The binder covered a patch of a Streptomyces acyl carrier protein made of a helix and the loop that follows it. Leucines and a valine gave the helix a greasy face, bordered by acidic side chains, while the loop offered an arginine, a serine and exposed backbone.

Target sequence: MSEAYDVVAEILTGKFQVPAEQVTPEATLGALELDSLALVEFDLTLQERIGVRFGSDAVTAGTTLAEAADGINTKLAAVDAATSAP

The starting binder was a three-helix miniprotein of 65 residues: NNSNEFEEEIKEKLLEKFKEEILELGKKKGENISKERIIRFLERLRDLPIDEILEYKELFKKKFQ

Computed backbone of the complex, before any changes:
Amino acid sequence: MSEAYDVVAEILTGKFQVPAEQVTPEATLGALELDSLALVEFDLTLQERIGVRFGSDAVTAGTTLAEAADGINTKLAAVDAATSAP
Amino acid sequence: NNSNEFEEEIKEKLLEKFKEEILELGKKKGENISKERIIRFLERLRDLPIDEILEYKELFKKKFQ
């Protein structure tokens, strides 16, 4: 399990008050009953916390939390590669 | 210093349009999103470059259609 998943879960349970039992790798974003603003707030919080975000091309109601975390990890790996040669 | 003033004007117009979009979608979906929450979110966006603010607008338009 990736660190990105842990960050996703922390934001959902802590900031958006999603019950922890609903936060599983298999849960979809659409099933979490977030309102229309919450997803963009979540993405902004991700950017603030770890420096990467979902972006508009990665998120649908059918996206699982595991898939979202995988997308974030891919972006983190790209950022690390870009900064590994100062 | 003219470029700073122009950029701030563009940001203000962009954020105002985004506010309207959030309010409109909330009405369409019957969501009770407070104006205070919207204002706080937009203030967090104000610190970002215009290109990034546009990305959040696009994300908002695409989610859960």
């Amino acid at each position: 399990m990736s660190e990105a998943y842990d960050v996703v879960a922390e934001i959902l349970t802590g900031k958006f008050q999603v019950p922890a039992e609903q936060v599983t790798p298999e849960a979809t974003l659409g099933a979490l009953e977030l309102d229309s603003l919450a997803l963009v707030e979540f993405d902004l919080t991700l950017q603030e916390r770890i420096g990467v975000r979902f972006g508009s091309d990665a998120v649908t109601a059918g996206t699982t939390l595991a898939e979202a975390a995988d997308g974030i990890n891919t972006k983190l790996a790209a950022v690390d590669a870009a900064t590994s040669a100062p | 210093n003219n470029s700073n003033e122009f950029e701030e004007e563009i940001k203000e117009k962009l954020l105002e349009k985004f506010k309207e979009e959030i309010l409109e979608l909330g009405k369409k979906k019957g969501e009770n999103i407070s104006k205070e929450r919207i204002i706080r979110f937009l203030e967090r966006l104000r610190d970002l470059p215009i290109d990034e603010i546009l990305e959040y607008k696009e994300l908002f338009k695409k989610k859960f259609q």

All structures and binding effects described here came from a predictive model, with no laboratory measurement. Each candidate carried swaps in the binder and was compared with the working design, the best one up to that point.

## Candidate 1

With phenylalanine in place of Glu31, lysine in place of Arg37, tryptophan in place of Phe41 and glutamine in place of Lys62, computed binding went down sharply. Glu31 had hydrogen-bonded to target Ser36, Arg37 had paired with target Asp35 and Glu41, and Phe41 had rested on the greasy face. The model could not place this candidate reliably, so its new contacts were unknown.

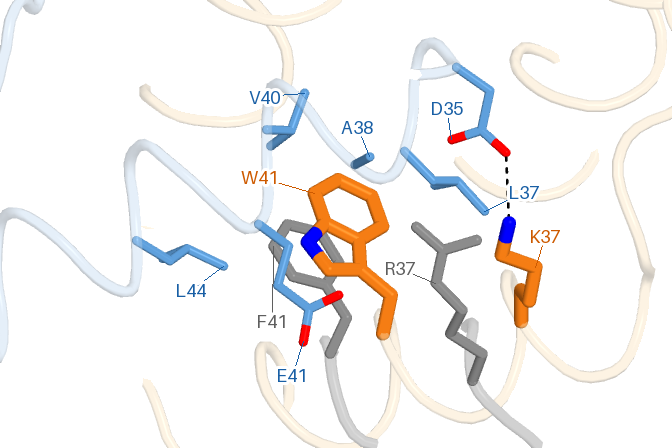
Trp41 and Lys37 near target Asp35, Leu37, Val40 and Glu41, with old side chains gray, new ones orange and target residues blue. In every panel, a dashed line is a polar contact in that particular model; the text counts only contacts that most of the models share.

## Candidate 2

Serine in place of Gly26 and aspartate in place of Glu55 were predicted to be helpful, and this became the working design. The shorter acid, on the third helix, kept the salt bridge to target Arg53 and added hydrogen bonds to the side chain and backbone of target Ser56. That offered a plausible explanation, though Ser26, which made no lasting target contact, may also have contributed.

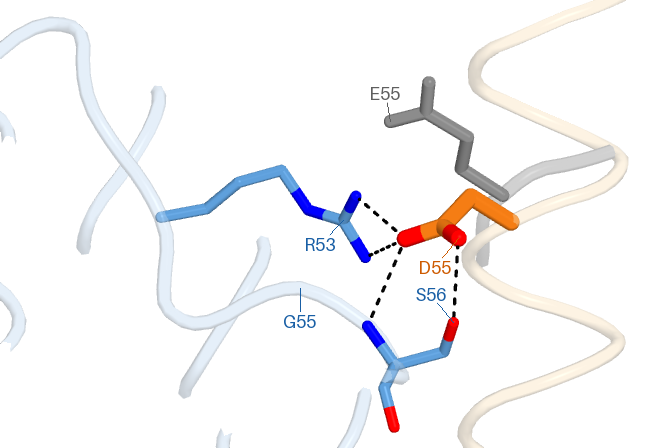
Aspartate in place of Glu55, beside target Arg53 and Ser56.

## Candidate 3

Glutamine in place of Leu59 and leucine in place of Lys63 left computed binding about level, and the working design stood. Gln59 added hydrogen bonds to target Asp43, Arg53 and the Gly55 backbone, while Leu63 reached target Ser36. The binder's first helix, however, lost packing against target Ser36 and Leu37, perhaps cancelling the gains.

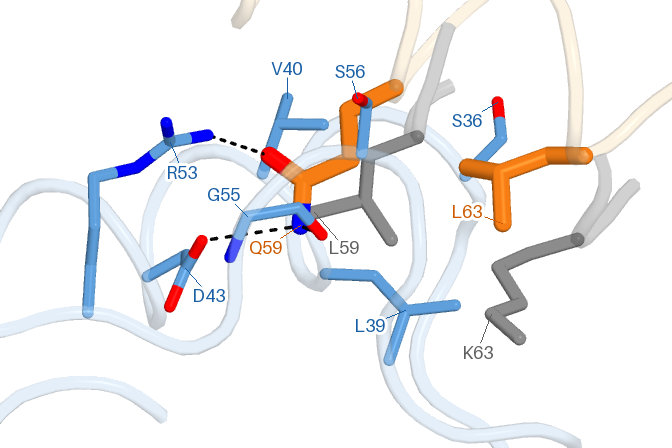
Gln59 and Leu63 with target Ser36, Leu39, Asp43 and Gly55.

## Candidate 4

Histidine in place of Glu31, tyrosine in place of Ile38, glutamine in place of Asp55 and asparagine in place of Phe64 were predicted to be harmful. His31 lost the hydrogen bonds to target Ser36. Neutral Gln55 still hydrogen-bonded to target Arg53, but gave up the salt bridge and the hold on target Ser56. Removing these acids probably cost more than Asn64's new bond to the target's Ser36 backbone returned.

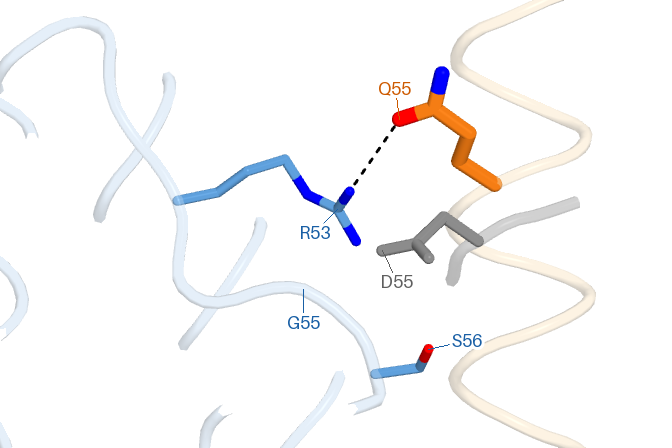
Glutamine in place of Asp55, near target Arg53 and Ser56.

## Candidate 5

Computed binding went up with glutamine in place of Leu59, leucine in place of Lys63 and alanine in place of Phe64, and all three were kept. Only Ala64 distinguished this from candidate 3, so it made the difference in this setting. Gln59 formed the same hydrogen bonds as before, but now the backbone of Leu63 bonded to target Ser36, and the binder's Phe60 reached target Leu37. Trimming the bulky ring may have let the third helix settle better.

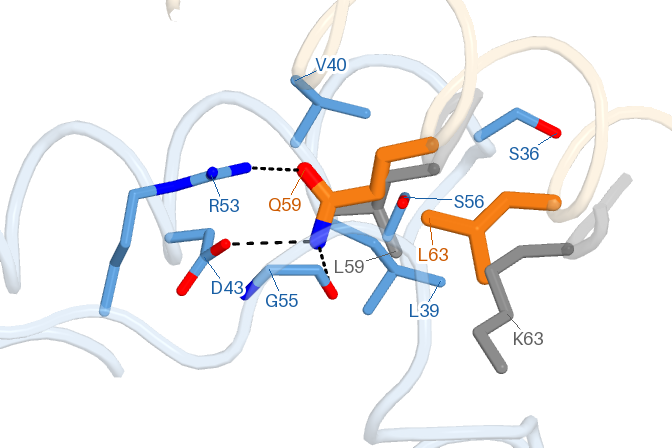
Gln59 and Leu63 against target Ser36, Leu39, Val40 and Asp43.

## Candidate 6

Serine in place of Asn1, lysine in place of Ile39, lysine in place of Arg46 and arginine in place of Lys57 proved helpful in the prediction and were carried forward. None of these positions touched the target consistently before or after, so the contacts did not explain the gain.

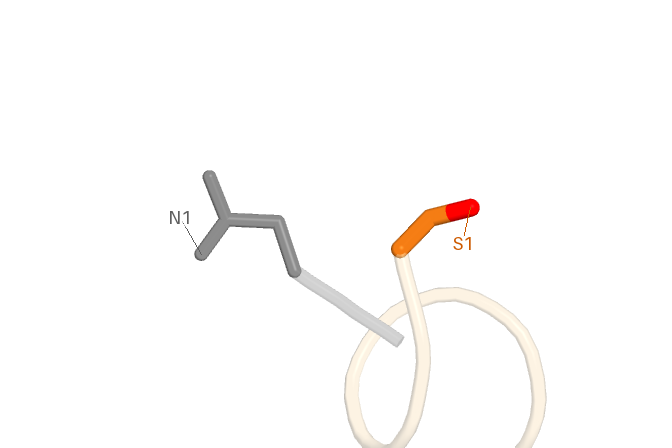
Serine in place of Asn1, with no target residue near enough to draw.

## Candidate 7

With alanine in place of Ile38, lysine in place of Glu58 and phenylalanine in place of Leu63, computed binding went up, giving a new working design. Reversing the charge at 58 created a salt bridge to target Asp57. Phe63 kept the backbone hydrogen bond and extended its packing from target Leu39 to Ser36 and Val40. Either could have helped, while position 38 only grazed target Leu37 throughout.

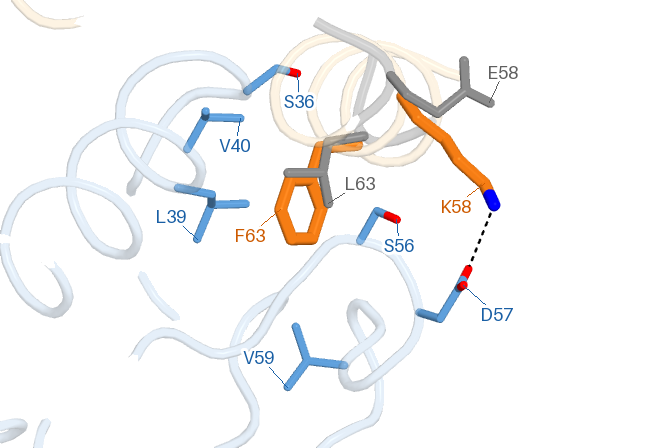
Phe63 and Lys58 with target Ser36, Leu39, Val40 and Asp57.

## Candidate 8

Histidine in place of Glu31, tyrosine in place of Arg44, alanine in place of Lys58 and lysine in place of Phe63 were predicted to be very harmful. Salt bridges to target Glu48 and Asp57 disappeared, along with hydrogen bonds to target Ser36 and Thr45. Lys63 touched only target Leu39. With so much lost together, no single swap could be blamed.

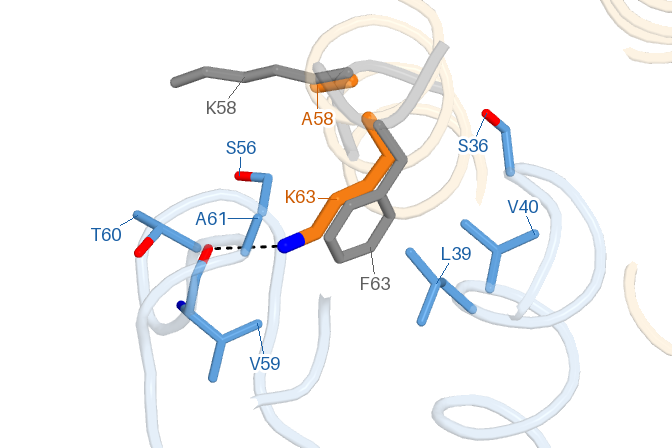
Lys63 and Ala58 near target Leu39, Val40 and Ser56.

## Candidate 9

Tyrosine in place of Lys29, arginine in place of Asp55 and tyrosine in place of Gln59 sent computed binding far down. Arg55 set a positive charge beside target Arg53, where the acid had formed a salt bridge, making repulsion a likely factor. Tyr59 lay against the target's loop without glutamine's hydrogen bonds, and Tyr29 lost the lysine's bond to target Ser36.

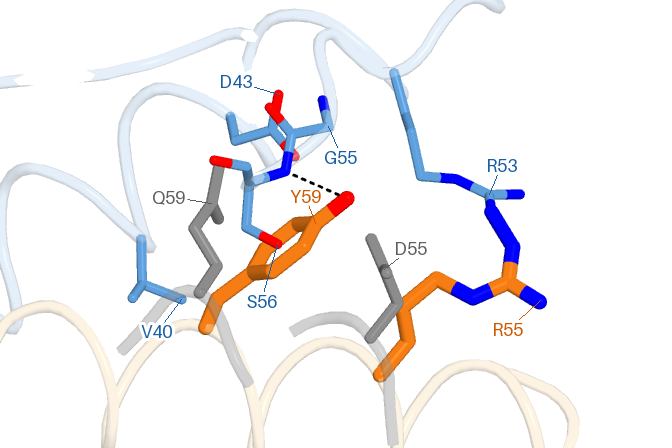
Tyr59 and Arg55 beside target Arg53, Gly55 and Ser56.

## Candidate 10

Putting leucine in place of each of Ile22, Tyr56 and Phe63 was predicted to be harmful. Tyr56 had spanned target Val40, Leu44 and Arg53, hydrogen-bonding to the arginine, whereas Leu56 merely leaned on that arginine. Leu63 fell short of target Val40, and Leu22 scarcely met target Leu37. The leucines were greasy, but apparently lacked the reach or shape to cover this face.

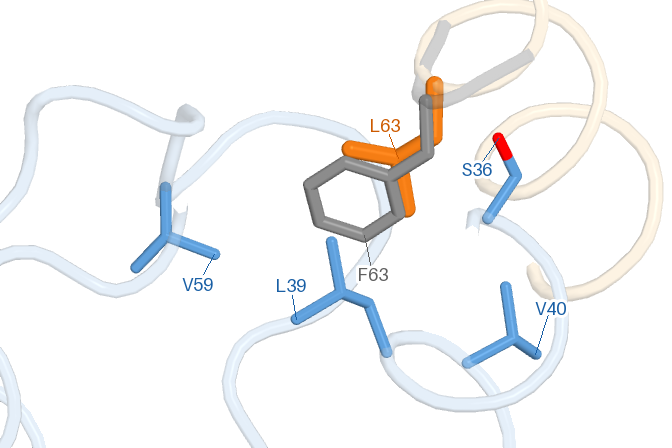
Leucine in place of Phe63, near target Ser36, Leu39 and Val40.

## Candidate 11

Computed binding went down steeply with alanine in place of Phe41 and tyrosine in place of Phe63. From the second helix, Phe41 had covered target Leu37, Val40, Glu41 and Leu44, but alanine reached only Leu37. Tyr63 traded target Val40 for Val59. The lost central packing seemed the likelier cause, although the swaps were not tested separately.

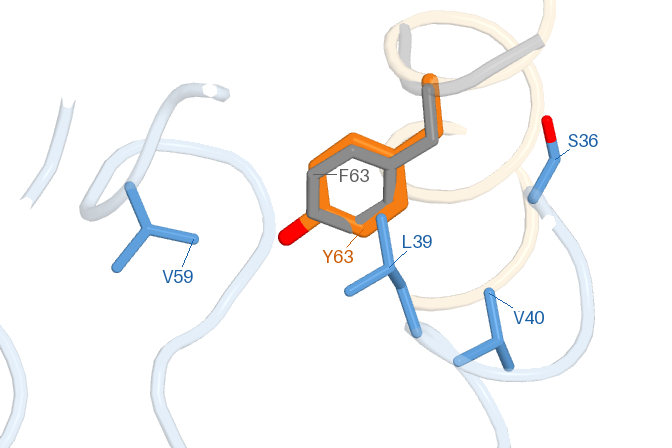
Tyrosine in place of Phe63, with target Ser36, Leu39 and Val59.

## Candidate 12

Leucine in place of Phe41, asparagine in place of Gln59 and arginine in place of Lys62 did substantial harm to predicted binding. Leu41 reached target Leu37 and Val40 but missed Glu41 and Leu44. Asn59, one carbon shorter than glutamine, lost the hydrogen bonds to target Asp43 and Gly55, suggesting that length mattered. Arg62 bonded to the target's Val59 backbone but dropped the salt bridge to target Asp57.

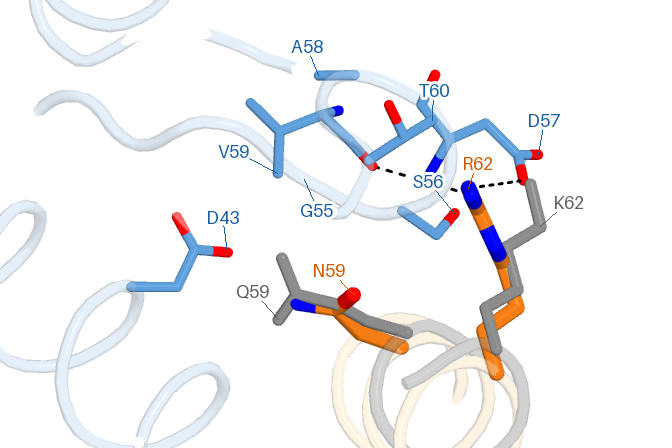
Asn59 and Arg62 near target Asp43, Ser56, Asp57 and Val59.

## Candidate 13

Phenylalanine in place of Ile33, glutamine in place of Tyr56 and histidine in place of Gln59 were predicted to be strongly harmful. Phe33 kept the loop's packing on target Asp35 and Leu37, so the trouble more likely lay on the third helix. There Gln56 only brushed the surface that tyrosine had covered, and His59 made neither of glutamine's hydrogen bonds.

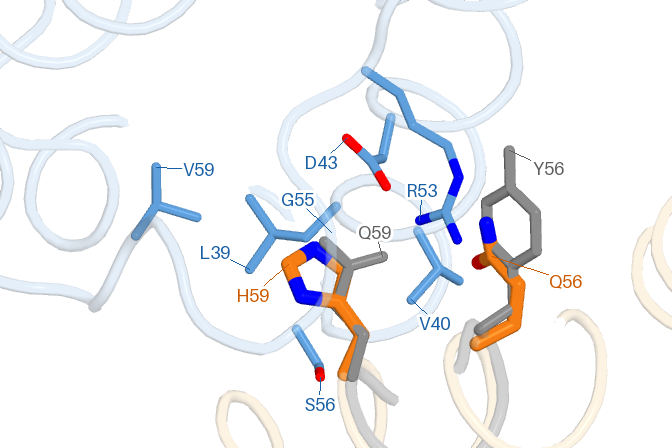
His59 and Gln56 with target Val40, Asp43, Arg53 and Ser56.

## Candidate 14

With lysine in place of Tyr56, methionine in place of Gln59 and leucine in place of Phe63, computed binding went down a long way. Lys56 gained a salt bridge to target Asp43 and a hydrogen bond to target Gln47, but sat near the like-charged target Arg53. Met59 packed broadly without hydrogen bonding, and Leu63 again missed target Val40. The new contacts evidently could not replace the old.

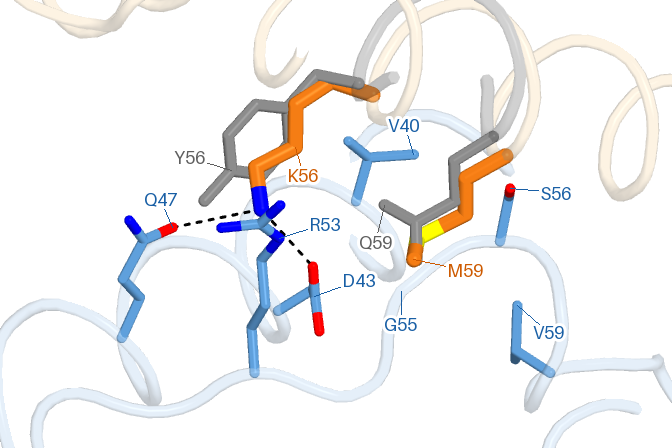
Met59 and Lys56 among target Val40, Asp43, Gln47 and Arg53.

## Candidate 15

Leucine in place of Arg44 and lysine in place of Tyr56 were very harmful in the prediction. Arg44 had bonded to target Thr45 and Glu48 and lain across target Leu44, while leucine found no stable contact. Lys56 again paired with target Asp43, but lost tyrosine's hold on target Arg53. The binder's Lys58 also parted from target Asp57, hinting at wider loosening.

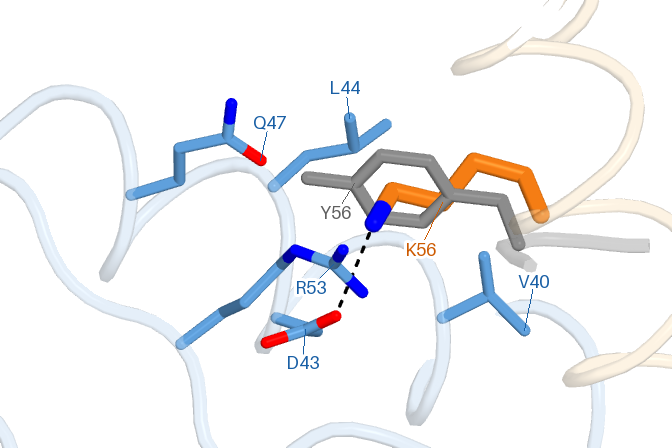
Lysine in place of Tyr56, near target Val40, Asp43, Leu44 and Arg53.

## Candidate 16

Leucine in place of Lys29, glycine in place of Leu45 and tyrosine in place of Phe63 brought computed binding down sharply. Leu29 could not hydrogen-bond to target Ser36, and Tyr63 shifted from target Ser36 and Val40 toward Val59 and Thr60. Gly45 abandoned the packing on target Leu44 and, being flexible, may also have weakened the second helix.

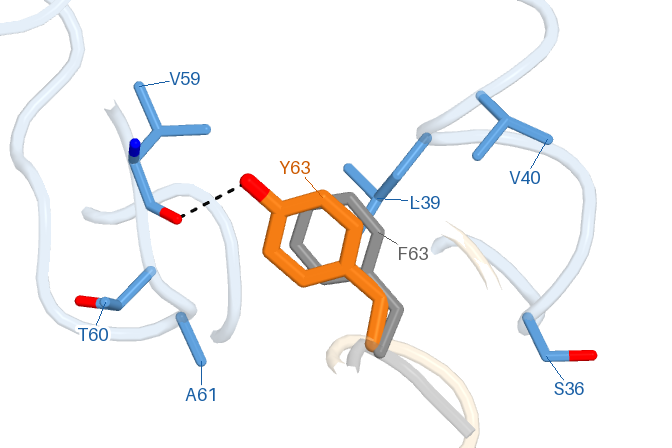
Tyrosine in place of Phe63, beside target Leu39, Val59 and Thr60.

## What the target wants

Candidate 7 was the best overall, combining its swaps with those of candidates 2, 5 and 6. Its computed binding was far above the starting design's, and its interface was modelled with confidence.

Final sequence: SNSNEFEEEIKEKLLEKFKEEILELSKKKGENISKERAKRFLERLKDLPIDEILDYRKQFKKFAQ

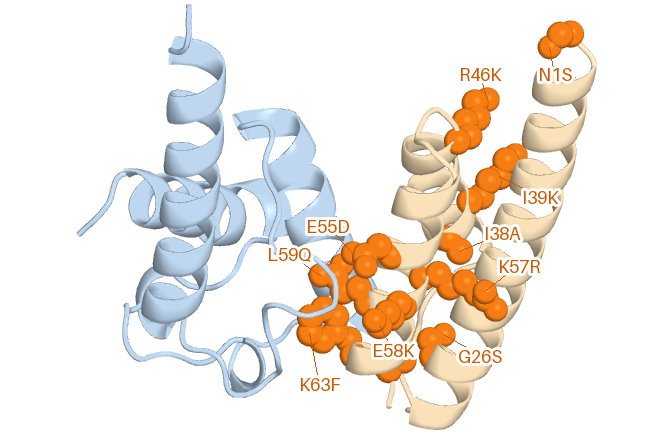
The final complex, with the target pale blue, the binder pale orange and side chains changed from the start as orange spheres.

The predictions favored an aromatic center, with the binder's Phe41, Tyr56, Phe60 and Phe63 covering target Leu37, Leu39, Val40 and Leu44. The binder's Ile22, Ile33 and Leu45 filled in the edges, and a small residue suited position 64 alongside Gln59 and Leu63.

Around that center, they favored closely matched polar partners: Lys29 and Glu31 for target Ser36, Arg37 for target Asp35 and Glu41, and Arg44 for target Thr45 and Glu48. Along the third helix, Asp55 met target Arg53 and Ser56, Gln59 linked target Asp43 with the Gly55 backbone, and Lys58 and Lys62 complemented target Asp57.

Most swaps came in groups, so these preferences remain inferences. Taken together, the predictions argued against shrinking the rings at 41, 56 and 63, placing positive charge near target Arg53, and exchanging well-placed polar side chains for ones that only pack.